# Shaping a nanobody interface for an XRE-family regulator

The target is a transcriptional regulator with an XRE-family HTH domain, from Microbacterium.

Target sequence: MILVRHEIGEVLRDFRQQKGRTLRQVAGRASVALGYLSEVERGQKEASSEILASVAEALEVPISIIMREVSDRLSVLEGMPTFPDVVPDDLVALDAELAESELSLH

Starting nanobody, numbered sequentially along the chain: QVQLVESGGGLVQPGGSLRLSCAASGFILGIAVMAWFRQAPGKEREGVSWLYIKSGFTTYVDSVKDRFTISRHNANNTVYLQMNMLKPEDTAIYYCAAARGRHSLGQTESYDYWGQGTQVTVSS

Computed backbone of the complex, before any changes:
Amino acid sequence: MILVRHEIGEVLRDFRQQKGRTLRQVAGRASVALGYLSEVERGQKEASSEILASVAEALEVPISIIMREVSDRLSVLEGMPTFPDVVPDDLVALDAELAESELSLH
Amino acid sequence: QVQLVESGGGLVQPGGSLRLSCAASGFILGIAVMAWFRQAPGKEREGVSWLYIKSGFTTYVDSVKDRFTISRHNANNTVYLQMNMLKPEDTAIYYCAAARGRHSLGQTESYDYWGQGTQVTVSS
């Protein structure tokens, strides 16, 4: 079973670790109990909207970014096709290539 | 095949600035995050800055926050690290890294591609 709270917890933990912060530091800044934040990060508790907002603010990460990362993780777990490894930095060139293909098919 | 080449390192006085560049060449296939890591003598390689490619979100380890800025410009596939207010403790080899996955991005094992590094020395 895919548990959204597990992926949310891992994303929060990853951002905390990127900043080099301890659970105690983030819990203190977010005004949540240390043990509660630990359980949230491990996916053992569902963070309320209010708790998620407080933790996101403490991490200085927008909730929208957190949810985007959760969505990407869920897509992999659900076995959805990922986009090709080629993520063109030149979407304009891709558009031109498609337009050129239509013209040259004549 | 992605290749990453860092440049811009050098010797600088405390309080000075440097801009590192990481030129990505080859087929940049499914890269989710570009990051800078550094390794000081006798220490483990540590994450410094992260750029999430699709969202444009950037984040930093606390020790460099407000002094370092990661950025990416246009289709030249280059990521920059602007380093201001440099301190002797910033002395390290700086590595550019790229990850296709999104898990444990503070850990070196999560990165699929690495540059060879560029030396930054801040001496008083």
């Amino acid at each position: 079973m895919i548990l959204v709270r597990h992926e949310i917890g891992e994303v929060l933990r990853d951002f905390r670790q990127q900043k080099g912060r301890t659970l105690r530091q983030v819990a203190g800044r977010a005004s949540v109990a240390l043990g509660y934040l630990s359980e949230v990060e491990r996916g053992q508790k569902e963070a309320s909207s209010e708790i998620l907002a407080s933790v996101a603010e403490a991490l200085e990460v927008p909730i929208s970014i957190i949810m985007r990362e959760v969505s990407d993780r869920l897509s992999v777990l659900e076995g959805m096709p990922t986009f090709p490894d080629v993520v063109p930095d030149d979407l304009v060139a891709l558009d031109a290539e498609l337009a050129e293909s239509e013209l040259s098919l004549h | 095949q992605v290749q990453l080449v860092e440049s811009g390192g050098g010797l600088v006085q405390p309080g000075g600035s440097l801009r590192l560049s990481c030129a990505a060449s080859g087929f940049i296939l499914g890269i989710a995050v570009m990051a800078w890591f550094r390794q000081a003598p006798g220490k483990e390689r540590e994450g410094v800055s992260w750029l999430y490619i699709k969202s444009g979100f950037t984040t930093y380890v606390d020790s460099v926050k407000d002094r370092f800025t990661i950025s990416r410009h246009n289709a030249n596939n280059t990521v920059y690290l602007q380093m201001n207010m440099l301190k002797p403790e910033d002395t390290a080899i700086y590595y550019c890294a790229a990850a296709r996955g999104r898990h444990s991005l503070g850990q070196t094992e999560s990165y699929d591609y690495w540059g060879q590094g560029t030396q930054v020395t801040v001496s008083s």

All structures and binding effects described here are predicted by computation; none has been measured in a laboratory.

## The binding loops, from CDR1 to CDR3

The first design applies W50N, F57I and R102W to the starting nanobody, our initial reference, and is predicted to bind far more weakly. In the reference, CDR2 residue Trp50 rests on the target's Gln18, and Phe57 covers a hydrophobic target patch of Phe15, Val61, Pro62 and Ile65. In CDR3, Arg102 forms salt bridges with the target's Glu69 and Asp72. The mutant cannot be placed reliably, perhaps because two CDR2 rings and a complementary charge disappear together.

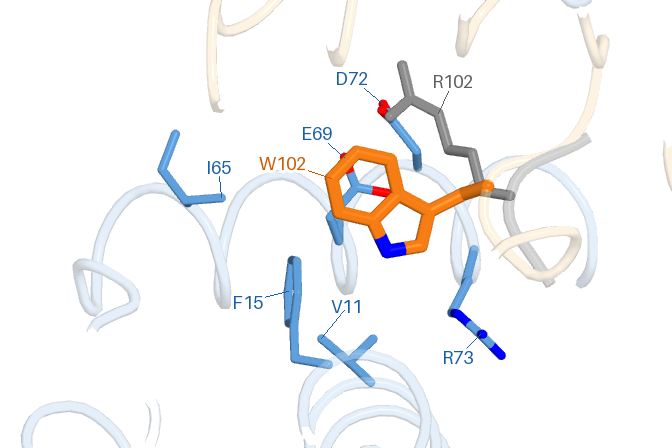
R102W laid onto the reference pose, with the old side chain gray, the new one orange, and target residues including Glu69, Asp72 and Arg73 blue. Throughout, dashed lines are the polar contacts of just the one model drawn; the text goes by what most predictions agree on, which may be fewer bonds.

Next come I28T, L29S and R102L, and the predicted effect is negative. The two CDR1 positions move from the target's Val86 toward Pro88. Leu102 still lies against the target's Glu69 and Asp72 but cannot pair with their charges, and some CDR2 and framework contacts are lost. A purely hydrophobic side chain beside two carboxylates is a plausible cost, though it is not tested alone.

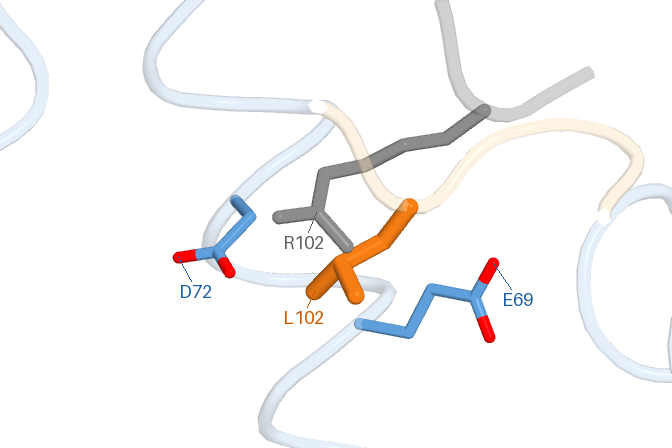
R102L beside target residues Glu69 and Asp72.

The design with L29H, G30K and S55W is inferior by the score. His29 leaves the target's Val86 for Glu97, while Lys30 only grazes the target, as the glycine did. In CDR2, Ser55 lightly touches the target's Ile65 and Arg68, whereas Trp55 presses on both, reaches Asp72 and hydrogen-bonds to Glu69. These richer contacts do not explain the decline.

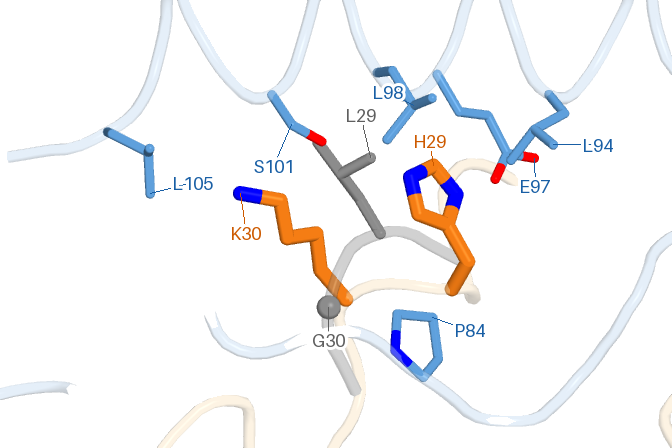
L29H and G30K, with the old binder laid onto the new pose, near target residues Pro84, Glu97 and Ser101.

Combining L29I, Y52N and S104T is predicted to be severely damaging. The reference's Tyr52, in CDR2, lies against the target's Phe15 and Glu69 and hydrogen-bonds to Gln18, while Ser104 in CDR3 makes a backbone hydrogen bond to the target's Asp14. Asparagine may be too small to do the tyrosine's two jobs, but no dependable pose emerges to check this.

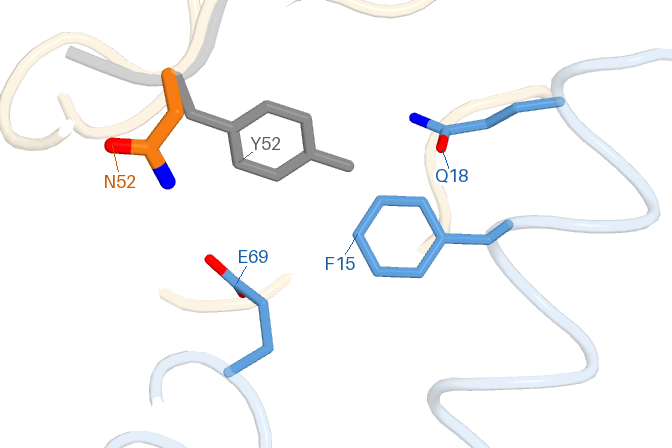
Y52N laid onto the reference pose, with target residues Phe15, Gln18 and Glu69.

The single mutation F27L is predicted to be tolerated, leaving binding about the same. Neither side chain at this CDR1 position keeps a contact with the target, which fits the neutral result. The reference stays as it is.

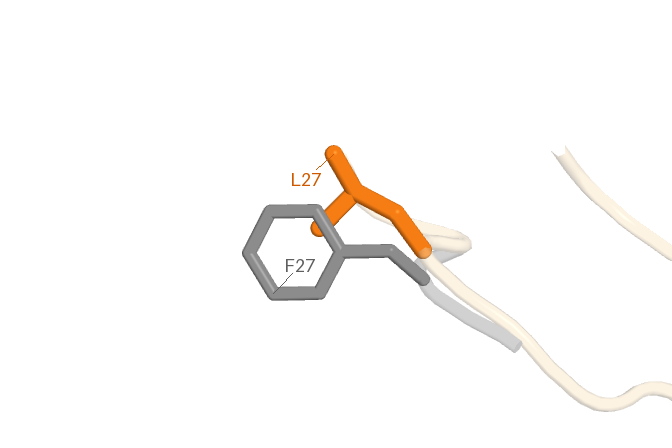
F27L, with the old binder laid onto the new pose and no target residue near enough to draw.

With L29S alone, the nanobody is predicted to bind more tightly. Leu29 leans on Val86 in a target loop, but Ser29 has no lasting partner. Elsewhere, the binder's Arg102 gains a backbone hydrogen bond to the target's Arg73 and stops packing against Glu69, while keeping its salt bridges. The local contacts offer no clear reason for the gain, but the result suggests that the earlier decline with L29S involved its companions, I28T and R102L. This design becomes the reference.

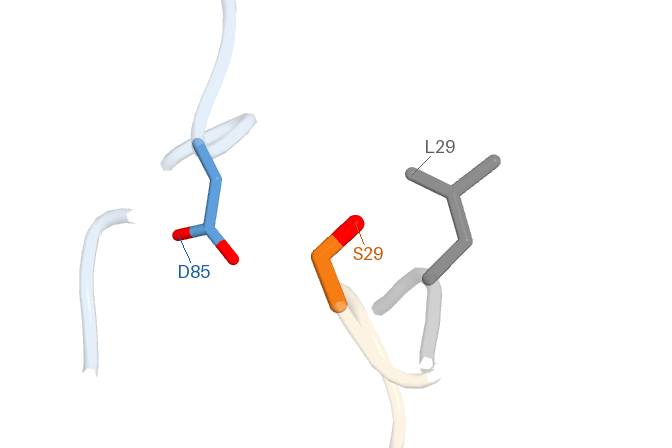
L29S, with the old binder laid onto the new pose, near target residue Asp85.

## CDR3 and CDR2 against the target helices

The CDR3 mutations R102T, H103R and S104G together have a positive predicted effect. Thr102 replaces the arginine's salt bridges with a hydrogen bond and close packing to the target's Glu69. Where His103 hydrogen-bonds to the target's Glu10 and Arg73, Arg103 forms a salt bridge with Glu10 and still lies along Arg73 despite their like charges. Gly104 keeps the backbone bond to the target's Asp14.

The pose shifts, bringing the binder's Leu105 onto the target's Gln18 and separating the binder's Lys54 from the target's Asp72. Moving the positive charge toward Glu10 may help, although no mutation can be credited alone. All three enter the reference.

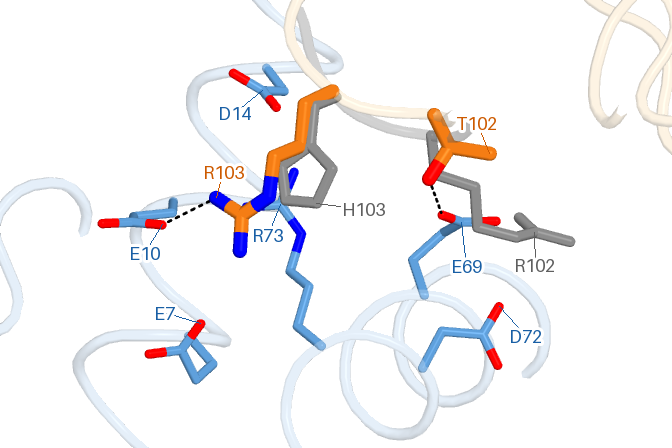
H103R and R102T among target residues Glu7, Glu10, Glu69, Asp72 and Arg73.

Adding L51Q, F57I and G106A gives a design that is far inferior by the score. In the reference, Leu51 has no regular target partner and Gly106 just brushes the target's Gln18, whereas Phe57 covers the hydrophobic patch. As in the earlier design containing F57I, no reliable pose is found, which casts suspicion on the loss of the flat ring.

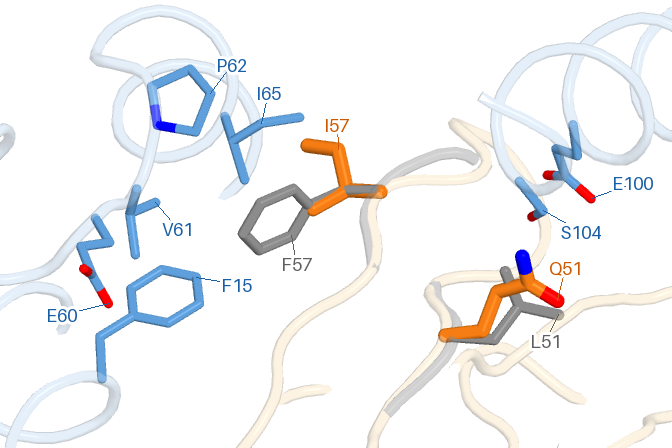
F57I and L51Q laid onto the reference pose, with target residues including Phe15, Val61, Pro62 and Ile65.

With Y52I, I53V and G56D, all in CDR2, binding is predicted to be much weaker. Of the original residues, only Tyr52 steadily engages the target, at Phe15 and Gln18. The new binding mode is uncertain, but isoleucine offers neither a ring nor a hydroxyl, a likely handicap at a site that is partly hydrophobic and partly polar.

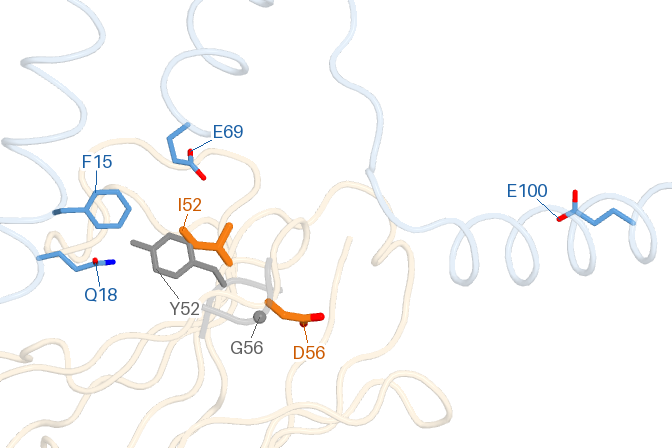
Y52I and G56D with target residues Phe15, Gln18, Glu69 and Glu100.

For I53H, R103W and G104H, the predicted effect is negative. Trp103 lies on the target's Arg73 and Val76 but gives up the salt bridge to Glu10. His104 keeps the backbone bond to the target's Asp14 and adds another hydrogen bond to it, while His53 skims the target's Asp85. The pose shifts and the binder's Lys54 regains its salt bridge. The missing charge at position 103 may outweigh these gains.

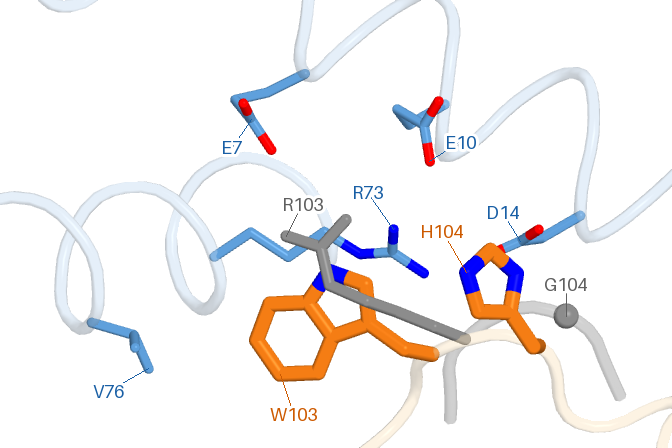
R103W and G104H with target residues Glu10, Asp14, Arg73 and Val76.

The combination I53L, F57L and R103N is predicted to be highly damaging. Ile53 has no stable target contact to lose, but the other mutations take the ring from the hydrophobic patch and the positive charge from beside the target's Glu10. Either could matter, and the complex is too uncertain to tell which.

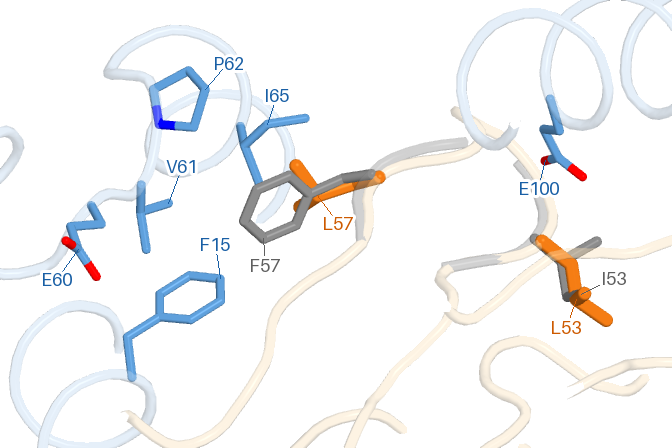
F57L and I53L laid onto the reference pose, near target residues Phe15, Val61, Pro62 and Ile65.

A design carrying W50Y, Y52S and G106T is predicted to bind far more weakly. In the reference, all three positions meet the target's Gln18: Trp50 by packing, Tyr52 by a hydrogen bond and Gly106 only faintly. Shrinking both aromatic residues may dismantle this arrangement, though the mutant yields no trustworthy pose.

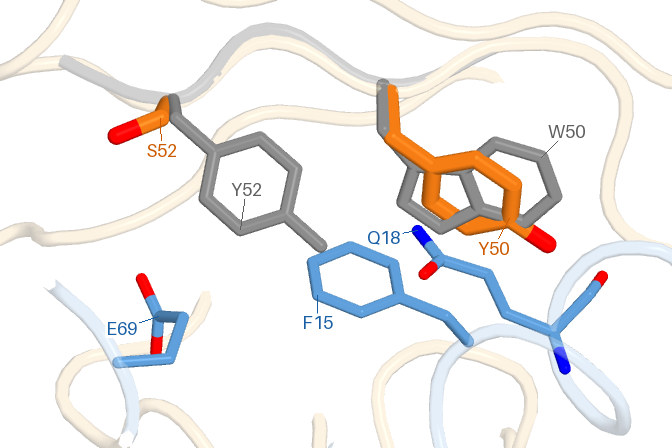
Y52S and W50Y laid onto the reference pose, with target residues Phe15, Gln18 and Glu69.

Introducing Y52R, S55W and R103Q has a strongly negative predicted effect. The design replaces the ring beside the target's Phe15, puts bulk where a small serine meets the target's Arg68, and neutralizes the partner of the target's Glu10. Each is a possible cause, and the new contacts cannot be assigned with confidence.

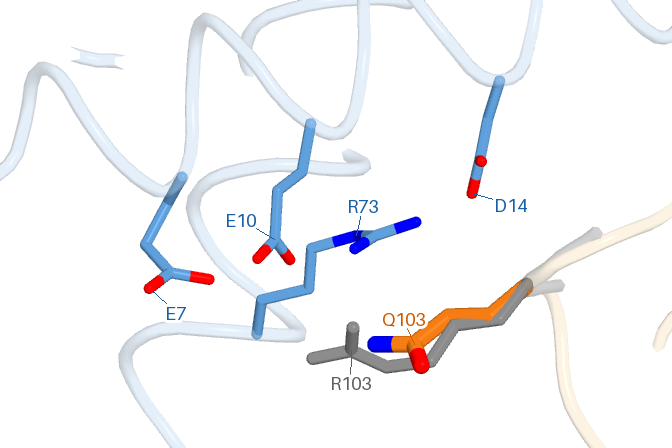
R103Q laid onto the reference pose, with target residues Glu7, Glu10, Asp14 and Arg73.

The set K54R, F57N and T102L is far inferior by the score. Lys54 only grazes the target's Arg68 in the reference, so the other mutations look more consequential. Asn57 would offer a polar amide to the hydrophobic patch, and leucine lacks the hydroxyl that Thr102 can offer the target's Glu69. With no settled pose, both explanations remain inferences.

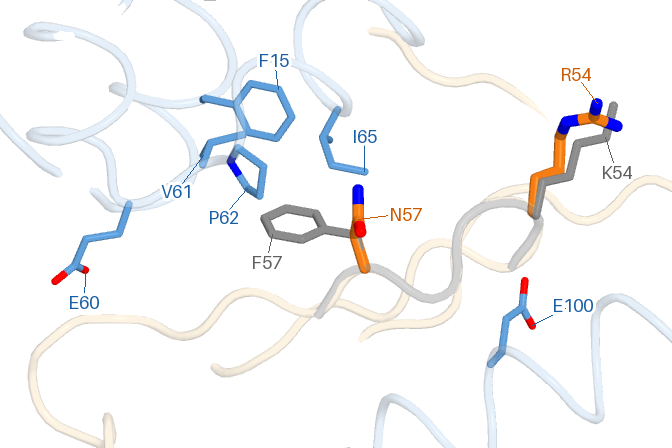
K54R and F57N laid onto the reference pose, with target residues including Phe15, Pro62 and Ile65.

## Around the target's Phe15

The CDR2 mutations S55D, G56S and T59I are predicted to be tolerated, with little net change. Asp55 turns simple contact with the target's Arg68 into a salt bridge, and Ser56 stays without a partner. Ile59 exchanges a hydrogen bond to the target's Lys19 for packing against Lys19 and Phe15. As the pose shifts, the binder's Tyr52 and Phe57 lose their packing with the target's Phe15 and Val61, respectively. Gains and losses appear to cancel, and the reference is unchanged.

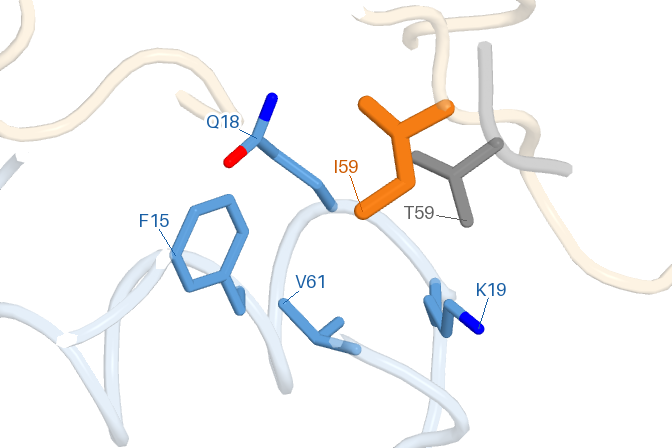
T59I with target residues Phe15, Gln18, Lys19 and Val61.

Together, F57Y, G101E and G106A are predicted to be advantageous. Tyr57 keeps a ring on the target's Phe15, Pro62 and Ile65, though no longer on Val61. In CDR3, Ala106 adds a methyl group and settles against the target's Gln17 and Gln18, while Glu101 makes no persistent contact. The shifted pose also restores a backbone hydrogen bond between framework residue Asp62 and the target's Lys19.

Keeping the ring while filling a small gap may explain the gain, but the contributions cannot be separated. This design is the new reference.

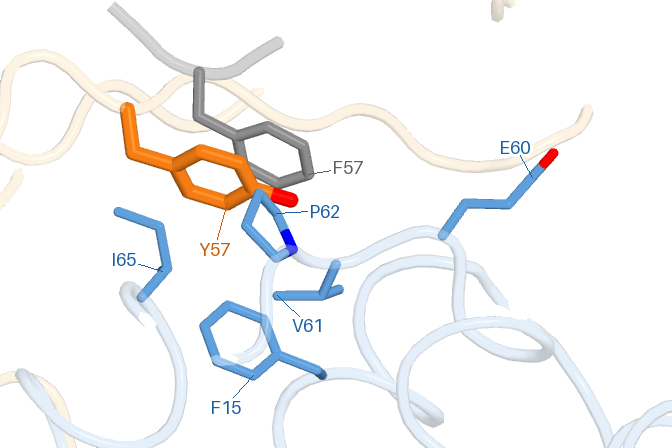
F57Y with target residues Phe15, Glu60, Val61, Pro62 and Ile65.

## The target's acidic residues

On its own, R103N is predicted to weaken binding. In the current reference, Arg103 forms salt bridges with both Glu7 and Glu10 of the target. Asn103 loses them in a shifted pose, although it stays against the target's Arg73 and hydrogen-bonds to it. This isolated mutation suggests that reaching the glutamates is worth more than relieving the repulsion between the arginines.

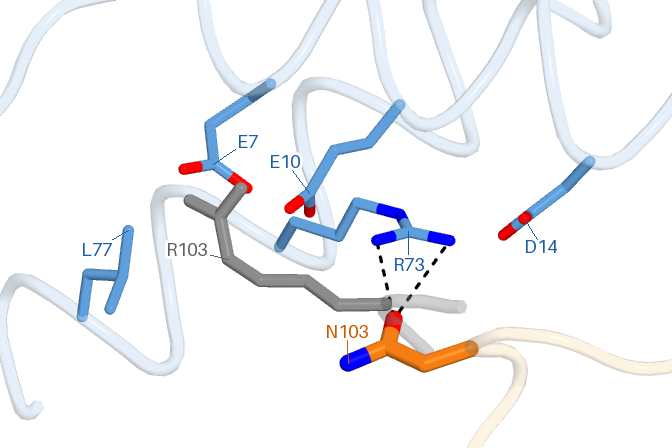
R103N with target residues Glu7, Glu10, Asp14, Arg73 and Leu77.

With K54R, T59S and R103Y, the design is inferior by the score. Arg54 trades the lysine's salt bridge to the target's Asp72 for a hydrogen bond to Thr82. Ser59 hydrogen-bonds to the target's Gln18, which the threonine only brushes. Tyr103 hydrogen-bonds to the target's Glu7 but forms no salt bridges, and the binder's Thr102 and Leu105 lose their hold on the target's Glu69 and Gln18. The new hydrogen bonds apparently do not repay these losses.

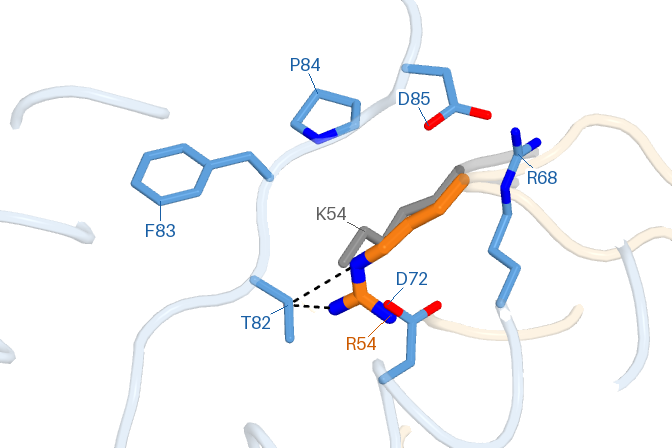
K54R with target residues including Arg68, Asp72 and Thr82.

## The interface as a whole

The best design carries L29S, F57Y, G101E, R102T, H103R, S104G and G106A. It is predicted to bind far more tightly than the starting nanobody, and its interface is modelled with confidence.

Final sequence: QVQLVESGGGLVQPGGSLRLSCAASGFISGIAVMAWFRQAPGKEREGVSWLYIKSGYTTYVDSVKDRFTISRHNANNTVYLQMNMLKPEDTAIYYCAAARETRGLAQTESYDYWGQGTQVTVSS

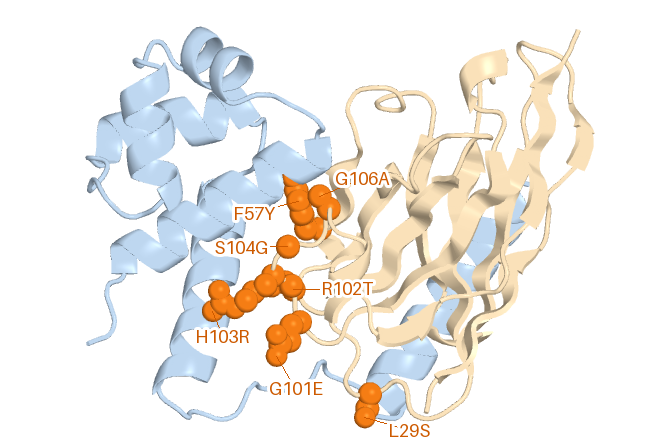
The final complex, with the target pale blue, the binder pale orange and the side chains that differ from the start as orange spheres.

The predictions favor an aromatic CDR2: Trp50 and Tyr52 around the target's Gln18, and phenylalanine or tyrosine at 57 over the target's Phe15, Pro62 and Ile65. Every design that removes the ring at 52 or 57 is predicted to bind far more weakly, although each also carries other mutations.

In CDR3, they favor arginine at 103 to reach the target's Glu7 and Glu10, a polar residue such as threonine at 102 for the target's Glu69, and small residues at 104 and 106 beside the target's Asp14, Gln17 and Gln18. The binder's Lys54, Asp62 and Lys65 add salt bridges to the target's Asp72, Arg21 and Glu60, respectively, though the latter two binder positions are never varied. In CDR1, serine is preferred to leucine at 29, even without a contact.

The predictions argue against stripping the CDR2 rings, neutralizing position 103, placing a hydrophobic side chain at 102, or adding bulk merely to touch more of the target.